Target, a MazG-type nucleotide pyrophosphohydrolase domain protein from a marine sediment metagenome: MDGYILQALQDERERQDVKWGANRYLAQETWLTILMEEVGETAKAALEDDPSGYAEELVQVAAVAIAALESHRAGPPSLPRHGEWPECAEQSPPH

Starting binder, an 88-residue minibinder: SAMLEFAKNPNSEEALIEFLKKHAEDFSYTFEFLVRFDSDKEAVFDSLFQLYKTIISAALINEFGIDPKKVDRLFSEMRKYLEKKHLQ

This is the structural model for those sequences.
């Protein structure tokens, strides 16, 4: 993979994780919805003849696809067992 | 992401409408791009709208528990708006 593209992808992955949280688990249809949003923005850049914007949106498409794949590989959060998934501490803040 | 913004306040009617407006905008860009390469505008519209409705409805119903009848009515309204914008 081109080193420039890899760096851009890593930067976008970090930006999304800062904004939305790392290790997001979502259903397949929810990830597909997010991916369609990025495809729409990519189409917008193409229609506007904006080659920089087109490249930036493609990086976002790729970053979302990777996040979706990570979510799929990790599977749904499970109840805590042997510390494998510390979800309960993060998902249900004290009331 | 419009979906992730909606997720912050999923019980808000305003947030739901904003989310659907963003997706109508994304649909419009994708549709306009696609019809550069396919002269059958009605076929492109029907296929793309069905894709959007199917995937987004599943997310709204399954992830957020929104009433399927409400989702169907909102997409019916979105279709009429988009048909007027792109096919008339």
């Amino acid at each position: 993979m081109d080193g420039y593209i890899l760096q851009a992808l890593q930067d976008e992955r970090e930006r999304q994780d800062v904004k939305w949280g790392a290790n997001r688990y979502l259903a397949q249809e929810t990830w597909l919805t997010i991916l369609m949003e990025e495809v729409g923005e990519t189409a917008k850049a193409a229609l506007e003849d904006d080659p920089s914007g087109y490249a930036e949106e493609l990086v976002q498409v790729a970053a979302v696809a990777i996040a979706a794949l990570e979510s799929h590989r990790a599977g749904p959060p499970s109840l805590p067992r042997h510390g494998e998934w510390p979800e309960c501490a993060e998902q249900s803040p004290p009331h | 992401s419009a979906m992730l913004e909606f997720a912050k306040n999923p019980n808000s009617e305003e947030a739901l409408i904003e989310f659907l407006k963003k997706h109508a905008e994304d649909f419009s860009y994708t549709f306009e791009f696609l019809v550069r390469f396919d002269s059958d505008k009605e076929a492109v519209f029907d296929s793309l709208f069905q894709l959007y409705k199917t995937i987004i409805s599943a997310a709204l119903i399954n992830e957020f528990g929104i009433d399927p009848k409400k989702v169907d009515r909102l997409f019916s309204e979105m279709r009429k708006y988009l048909e007027k914008k792109h096919l008339q």

The site is mostly helical, running from target K19 and W20 through a loop to the stretch from E29 to L47. The binder's first helix lies against target W20 and I34, its second runs from target T33 to L47, and its third covers target E29, L32 and M36. All structures here are computed, and every effect comes from a model's assessment of the interface rather than from measurement.

## Mutant 1: A2S, L51I, A58L

Is predicted binding worse or better with A2S, L51I and A58L?

Result: Neither; it is about unchanged, so the starting design stays.

In the first helix, S2 adds a side-chain hydrogen bond to target E37, but binder S1, M3 and H23 lose their bonds to it. In the third helix, I51 only grazes target M36 and L58 rests against target E29, like their predecessors.

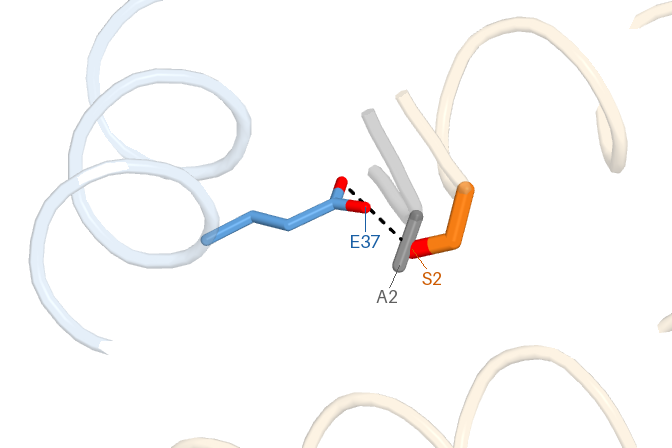
A2S beside target E37, with the old side chain gray, the new one orange and target residues blue. In every panel, a dashed line is a polar contact in that particular model; a bond that most other predictions lack is treated as absent in the text.

## Mutant 2: K22N, I55E

Can you tell whether K22N with I55E improves or worsens modelled binding?

Result: The pair worsens it.

The model cannot place this binder reliably. K22, in the second helix, had no lasting target contact, whereas I55, in the third, lay against target L32 and M36. A charge on that greasy patch is the likelier problem, though it is not tested alone here.

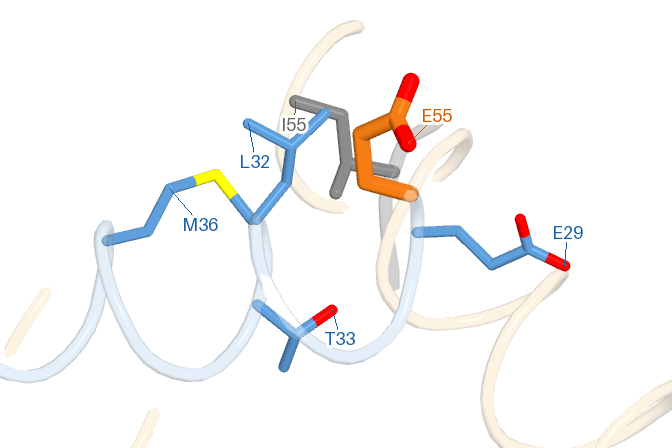
I55E with target E29, L32, T33 and M36.

## Mutant 3: S1L, M3S, E5K

Would S1L, M3S and E5K tighten or loosen the predicted grip?

Result: Loosen it.

At the binder's N-terminus, L1 trades a hydrogen bond to target E37 for contact with target E37 and E38. S3 hydrogen-bonds to target T33 and E37 but no longer reaches target T30, while K5 stays against target W20. Binder H23 also loses its bond to target E37. New polar bonds may be poor compensation for methionine's nonpolar bulk.

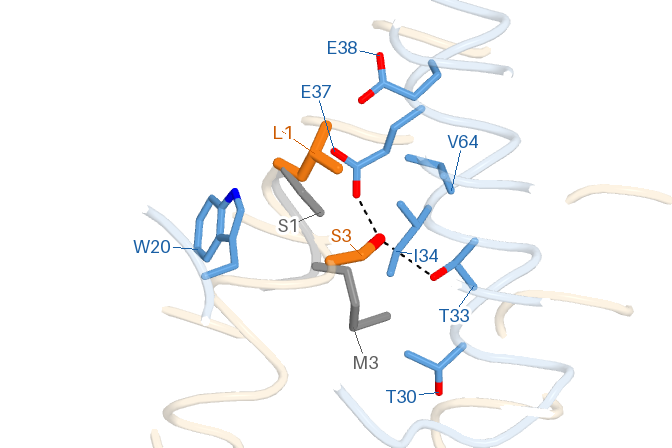
M3S and S1L near target T30, T33, I34, E37 and E38.

## Mutant 4: A59E

Does modelled binding get worse or better with A59E?

Result: Neither, so the change is dropped.

In the third helix, A59 touched target E29; glutamate also reaches target T30 and hydrogen-bonds to it. However, the binder shifts, bringing its E63 near the like-charged target E29 and costing S1 and M3 their bonds to target E37. Gains and losses may cancel.

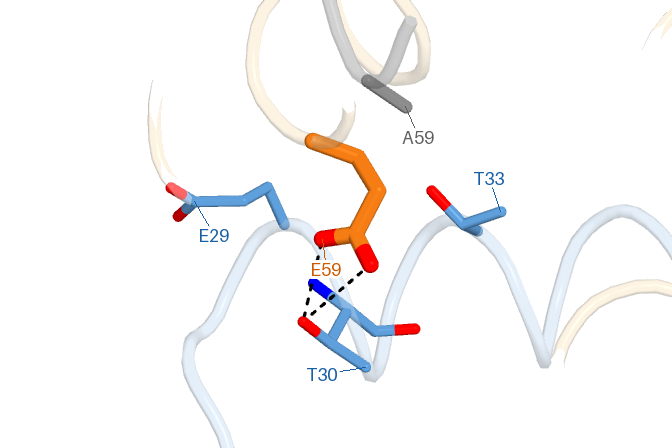
A59E with target E29, T30 and T33.

## Mutant 5: E5K

Can you say whether E5K alone improves or worsens predicted binding?

Result: Neither; it looks neutral.

E5, in the first helix, lay against target W20, and lysine merely brushes it. Charge seems unimportant here, which points to S1L or M3S as the trouble in mutant 3.

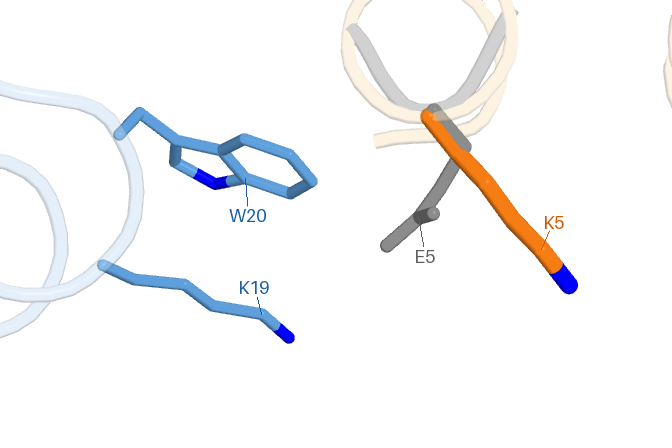
E5K beside target K19 and W20.

## Mutant 6: D26R

Would D26R be expected to tighten or loosen the grip?

Result: Neither, likely.

D26, in the second helix, sat over target G40, close to the negative charge of target E41. Arginine turns that repulsion into a salt bridge and also touches target E37. Exposed salt bridges often gain little, because water already serves both charges well.

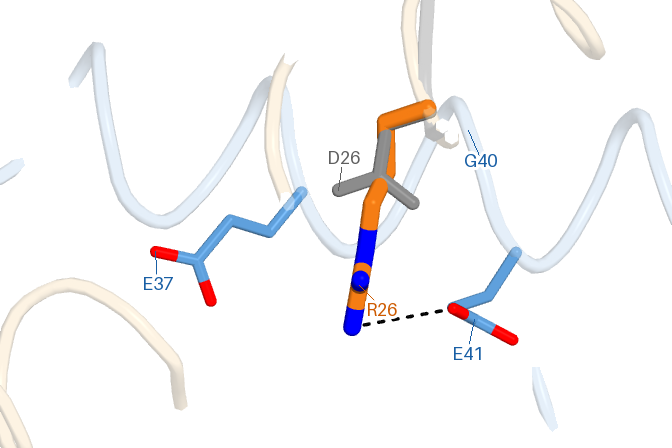
D26R with target E37, G40 and E41.

## Mutant 7: D26Y

Is computed binding worse or better with D26Y?

Result: Better, and this becomes the best design so far.

Tyrosine lies across target E37, G40 and E41. Glycine has no side chain, leaving room on the helix for a flat ring. Since arginine also removed the repulsion without benefit, the ring's fit probably matters more than charge.

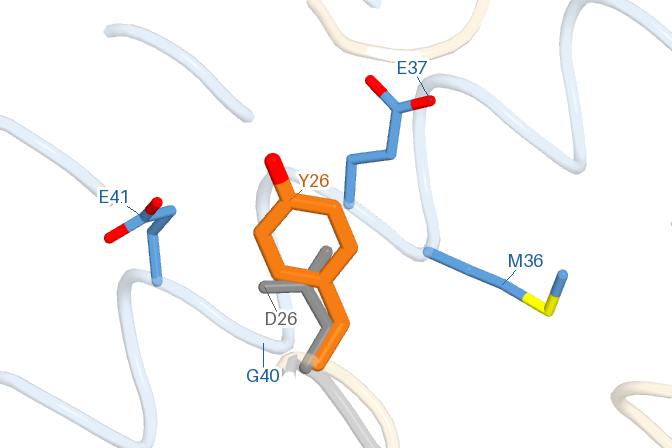
D26Y with target M36, E37, G40 and E41.

## Mutant 8: I55K

Can you tell whether I55K improves or worsens predicted binding?

Result: It worsens it greatly.

Lysine keeps isoleucine's contact with target L32 but loses target M36. Further along the third helix, N62 loses its hydrogen bond to target E29, and E63 its bond to the backbone of target A27. Together with mutant 2, this suggests the patch tolerates neither charge.

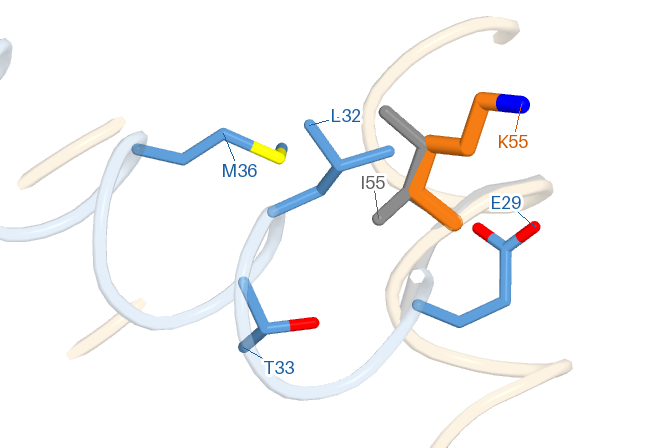
I55K with target E29, L32, T33 and M36.

## Mutant 9: I55V

Would I55V tighten or loosen the modelled grip?

Result: Neither, so isoleucine stays.

Valine retains target L32 and M36 and also touches target E29. Though smaller, it is branched and nonpolar like isoleucine, which appears to suffice.

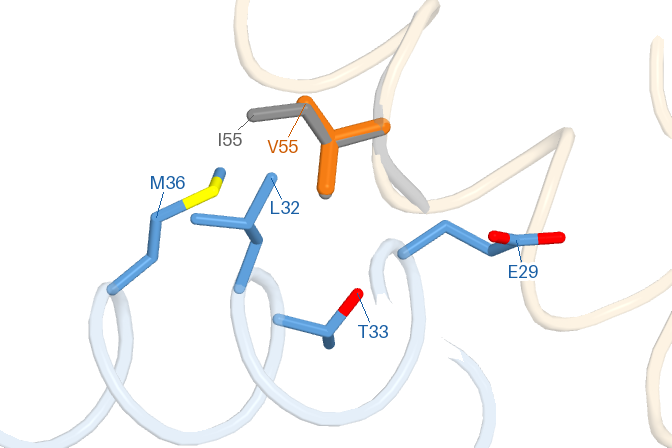
I55V with target E29, L32, T33 and M36, the old binder laid onto the new pose.

## Mutant 10: R36H, I55M, E63D

Is predicted binding worse or better with R36H, I55M and E63D?

Result: Worse.

In the second helix, H36 hardly reaches target L47, which arginine lay against. In the third, M55 keeps target L32 and M36. The shorter D63 still bonds to target T30, but loses the backbone of target A27 and sits near negatively charged target E29. Any of these changes could contribute.

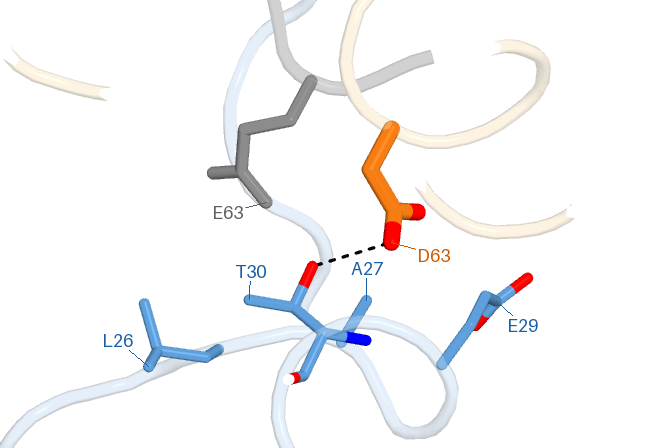
E63D with target L26, A27, E29 and T30.

## Mutant 11: H23K, T30V

Can you say whether H23K with T30V improves or worsens computed binding?

Result: The pair worsens it.

Both lie in the second helix. K23 replaces histidine's hydrogen bond to target E37 with a salt bridge and bonds to the backbone of target T33. Binder V30, like threonine, only skims target V39, G40 and A43, while binder F33 loses target A43. The attractive new charge pair is not enough, and neither change can be singled out.

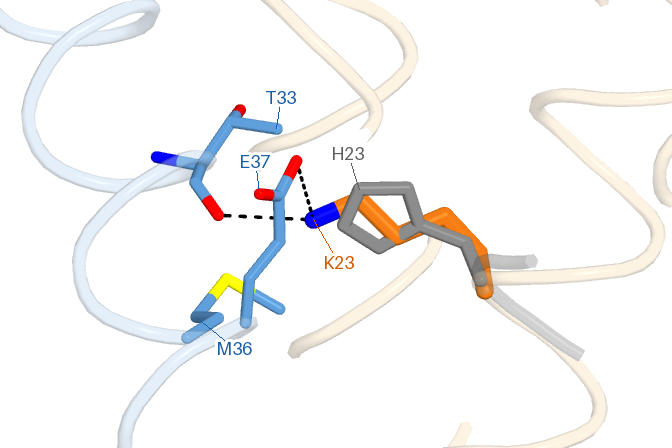
H23K with target T33, M36 and E37.

## Mutant 12: A2S

Would A2S alone tighten or loosen the predicted grip?

Result: Neither, likely; alanine stays.

Serine keeps the backbone hydrogen bond to target E37 and adds another through its hydroxyl. That glutamate already has binder partners, so one more may offer little.

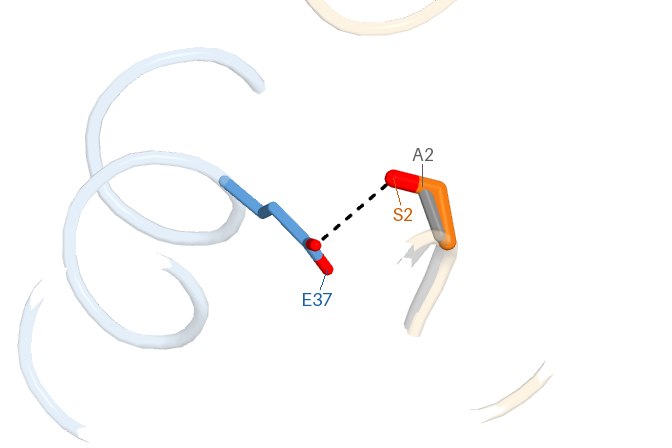
A2S beside target E37, the old binder laid onto the new pose.

## Mutant 13: H23E

Does modelled binding get worse or better with H23E?

Result: Better, and the change is carried forward.

Glutamate still touches target E37, but gives up histidine's hydrogen bond and puts like charges together. Elsewhere, binder E63 gains contact with target L26 and binder F19 loses target T33. These contacts do not readily explain the improvement.

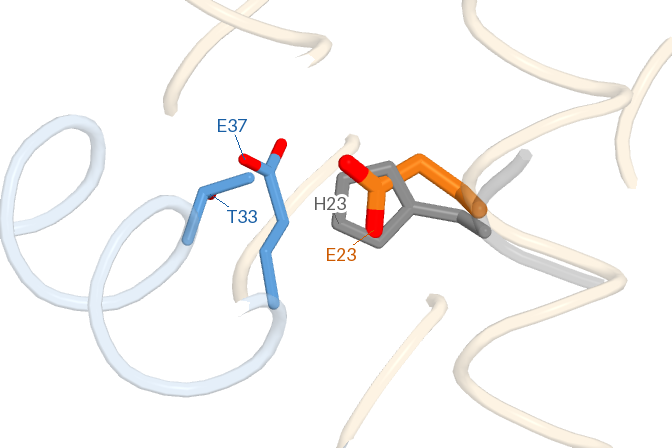
H23E with target T33 and E37.

## Mutant 14: K8R, A59S

Can you tell whether K8R with A59S improves or worsens predicted binding?

Result: The pair improves it, and both are kept.

In the first helix, K8 only brushed target W20; arginine lies against the ring and hydrogen-bonds to the backbone of target K19. S59 keeps alanine's contacts with target E29 and T30, adding a hydrogen bond to the latter with little extra bulk. Binder F19 regains target T33. Either change could supply the gain.

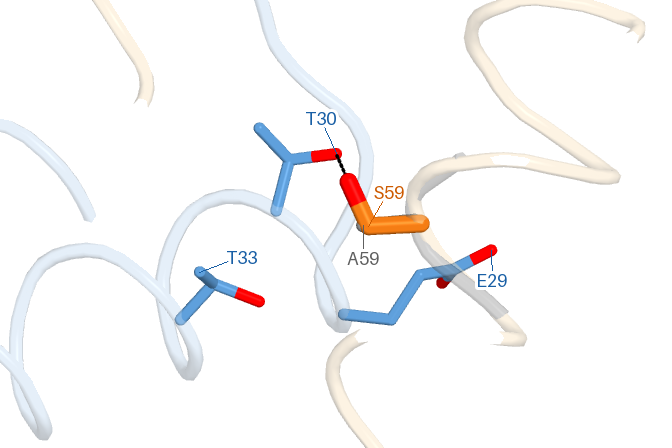
A59S with target E29, T30 and T33.

## Mutant 15: S59T

Would S59T be expected to tighten or loosen the grip?

Result: Loosen it.

Threonine bonds to target T33 and the backbone of target E29 and T30, replacing serine's bond to the target T30 side chain. Binder I56 loses target T33 as I55 gains it, and binder E63 loses target L26 and A27. Since the longer glutamate was tolerated in an earlier design, branching near the backbone may be the difficulty.

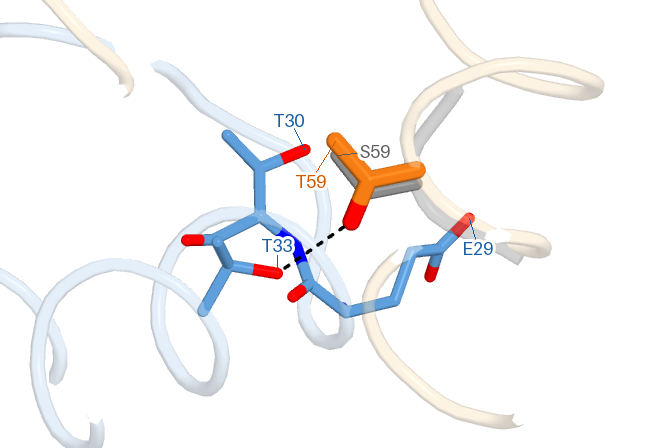
S59T with target E29, T30 and T33.

## Mutant 16: A2R, L4K, Y29R

Is predicted binding worse or better with A2R, L4K and Y29R?

Result: Far worse.

No reliable arrangement of the complex emerges. In the first helix, A2 bonded through its backbone to target E37, and L4 nestled against target W20 and I34; in the second, Y29 covered target K44 and L47. Putting charges on those nonpolar contacts, one beside a target lysine, is a plausible cause.

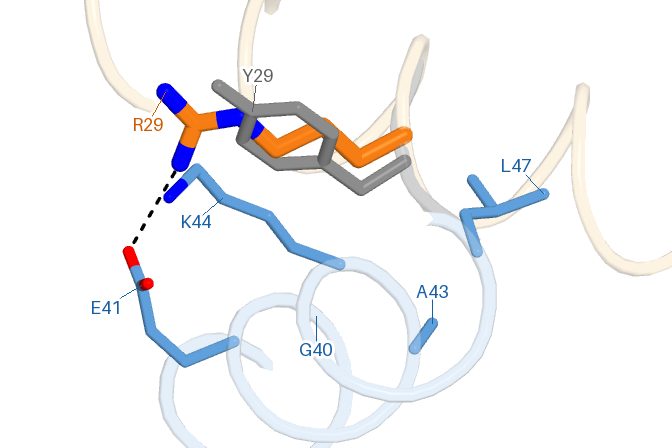
Y29R with target G40, E41, A43, K44 and L47.

## Mutant 17: F19Y, R36M, F64Y

Can you say whether F19Y, R36M and F64Y improve or worsen modelled binding?

Result: They worsen it.

In the second helix, Y19 and M36 make only glancing contact where their predecessors lay against target T33 and L47, respectively. In the third, Y64 newly grazes target L26 and T30. Binder M3, E23 and I56 also lose contacts, although I55 gains target T33, suggesting a looser fit overall.

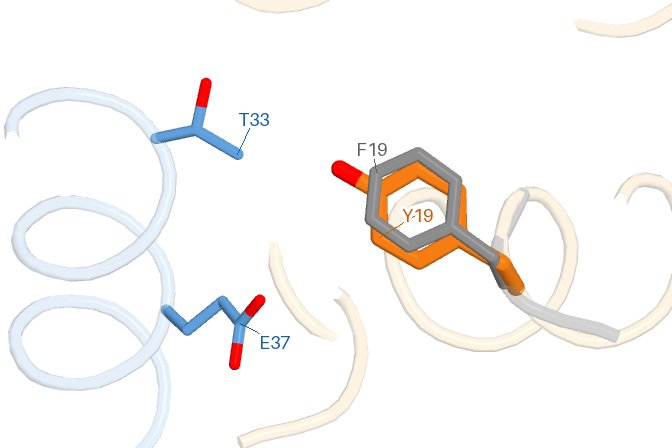
F19Y with target T33 and E37.

## Mutant 18: E32K, L51M, I66V

Would E32K, L51M and I66V tighten or loosen the predicted grip?

Result: Tighten it, and all three are carried forward.

K32, in the second helix, still touches target L47, and M51, in the third, still touches target M36. Loop position 66 has no regular target contact either way. Lysine may suit this acidic target, but the unchanged contacts leave the gain unexplained.

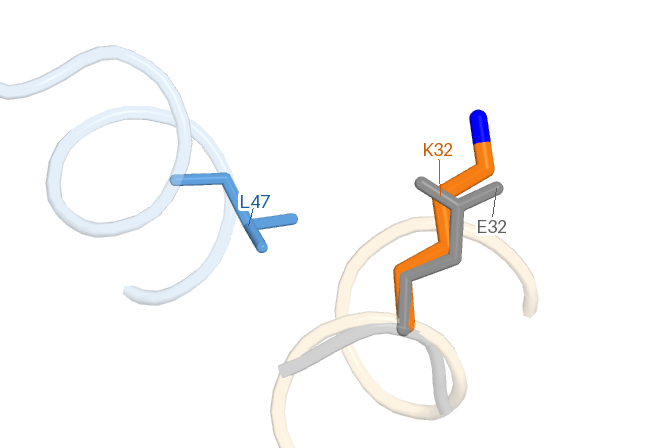
E32K beside target L47.

## Mutant 19: R8I

Is computed binding worse or better with R8I?

Result: Neither; arginine stays.

Isoleucine loses the bond to the backbone of target K19 and only brushes target W20. These contacts seem dispensable, hinting that A59S mattered more in mutant 14, though it is never tested alone.

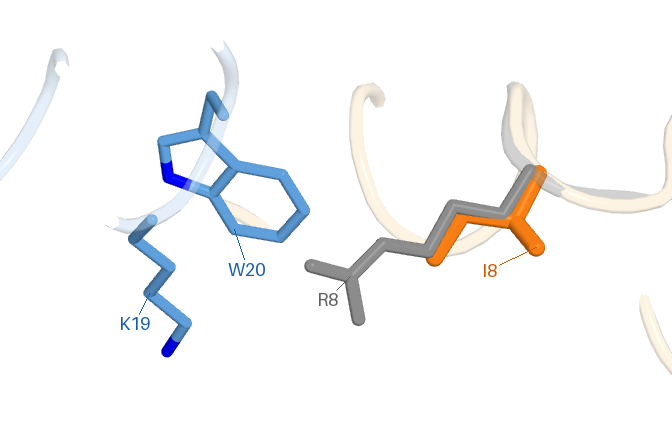
R8I with target K19 and W20.

## The resulting design

Mutant 18 is the overall best, carrying K8R, H23E, D26Y, E32K, L51M, A59S and I66V. Its interface is confidently modelled, and its predicted binding is far better than the starting design's.

Final sequence: SAMLEFARNPNSEEALIEFLKKEAEYFSYTFKFLVRFDSDKEAVFDSLFQMYKTIISASLINEFGVDPKKVDRLFSEMRKYLEKKHLQ

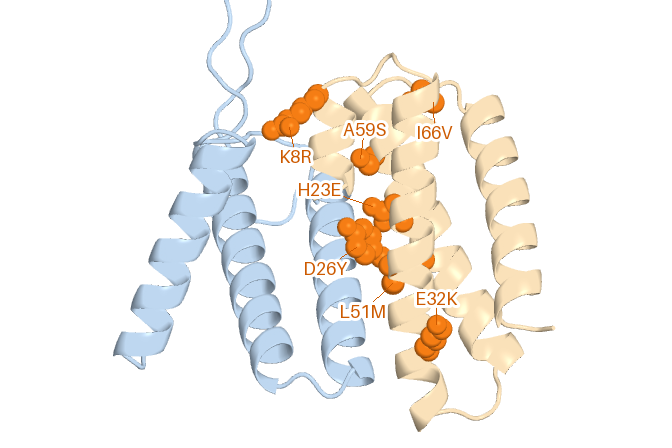
The final complex, target pale blue and binder pale orange, with side chains that differ from the start as orange spheres.

## What this target wants

The predictions favor nonpolar cover for target L32 and M36, with isoleucine or valine at binder position 55, supported by M51, Y52 and I56. They favor tyrosine at binder position 26, against target E37 and E41. Binder M3 and L4 near target I34, and Y29, F33 and R36 around target L47, look worth keeping, although the evidence comes from combined changes or from contacts alone.

Among polar positions, they favor serine over threonine at binder 59, with N62 and E63 bonding to target E29, T30 and the backbone of A27. Glutamate is preferred at binder 23, for unclear reasons, while positions 5 and 8 appear tolerant.

They disfavor charge at binder 55 and the combined introduction of positive residues at 2, 4 and 29. An added salt bridge or hydrogen bond to the target's glutamates is not, by itself, a reason to expect tighter binding.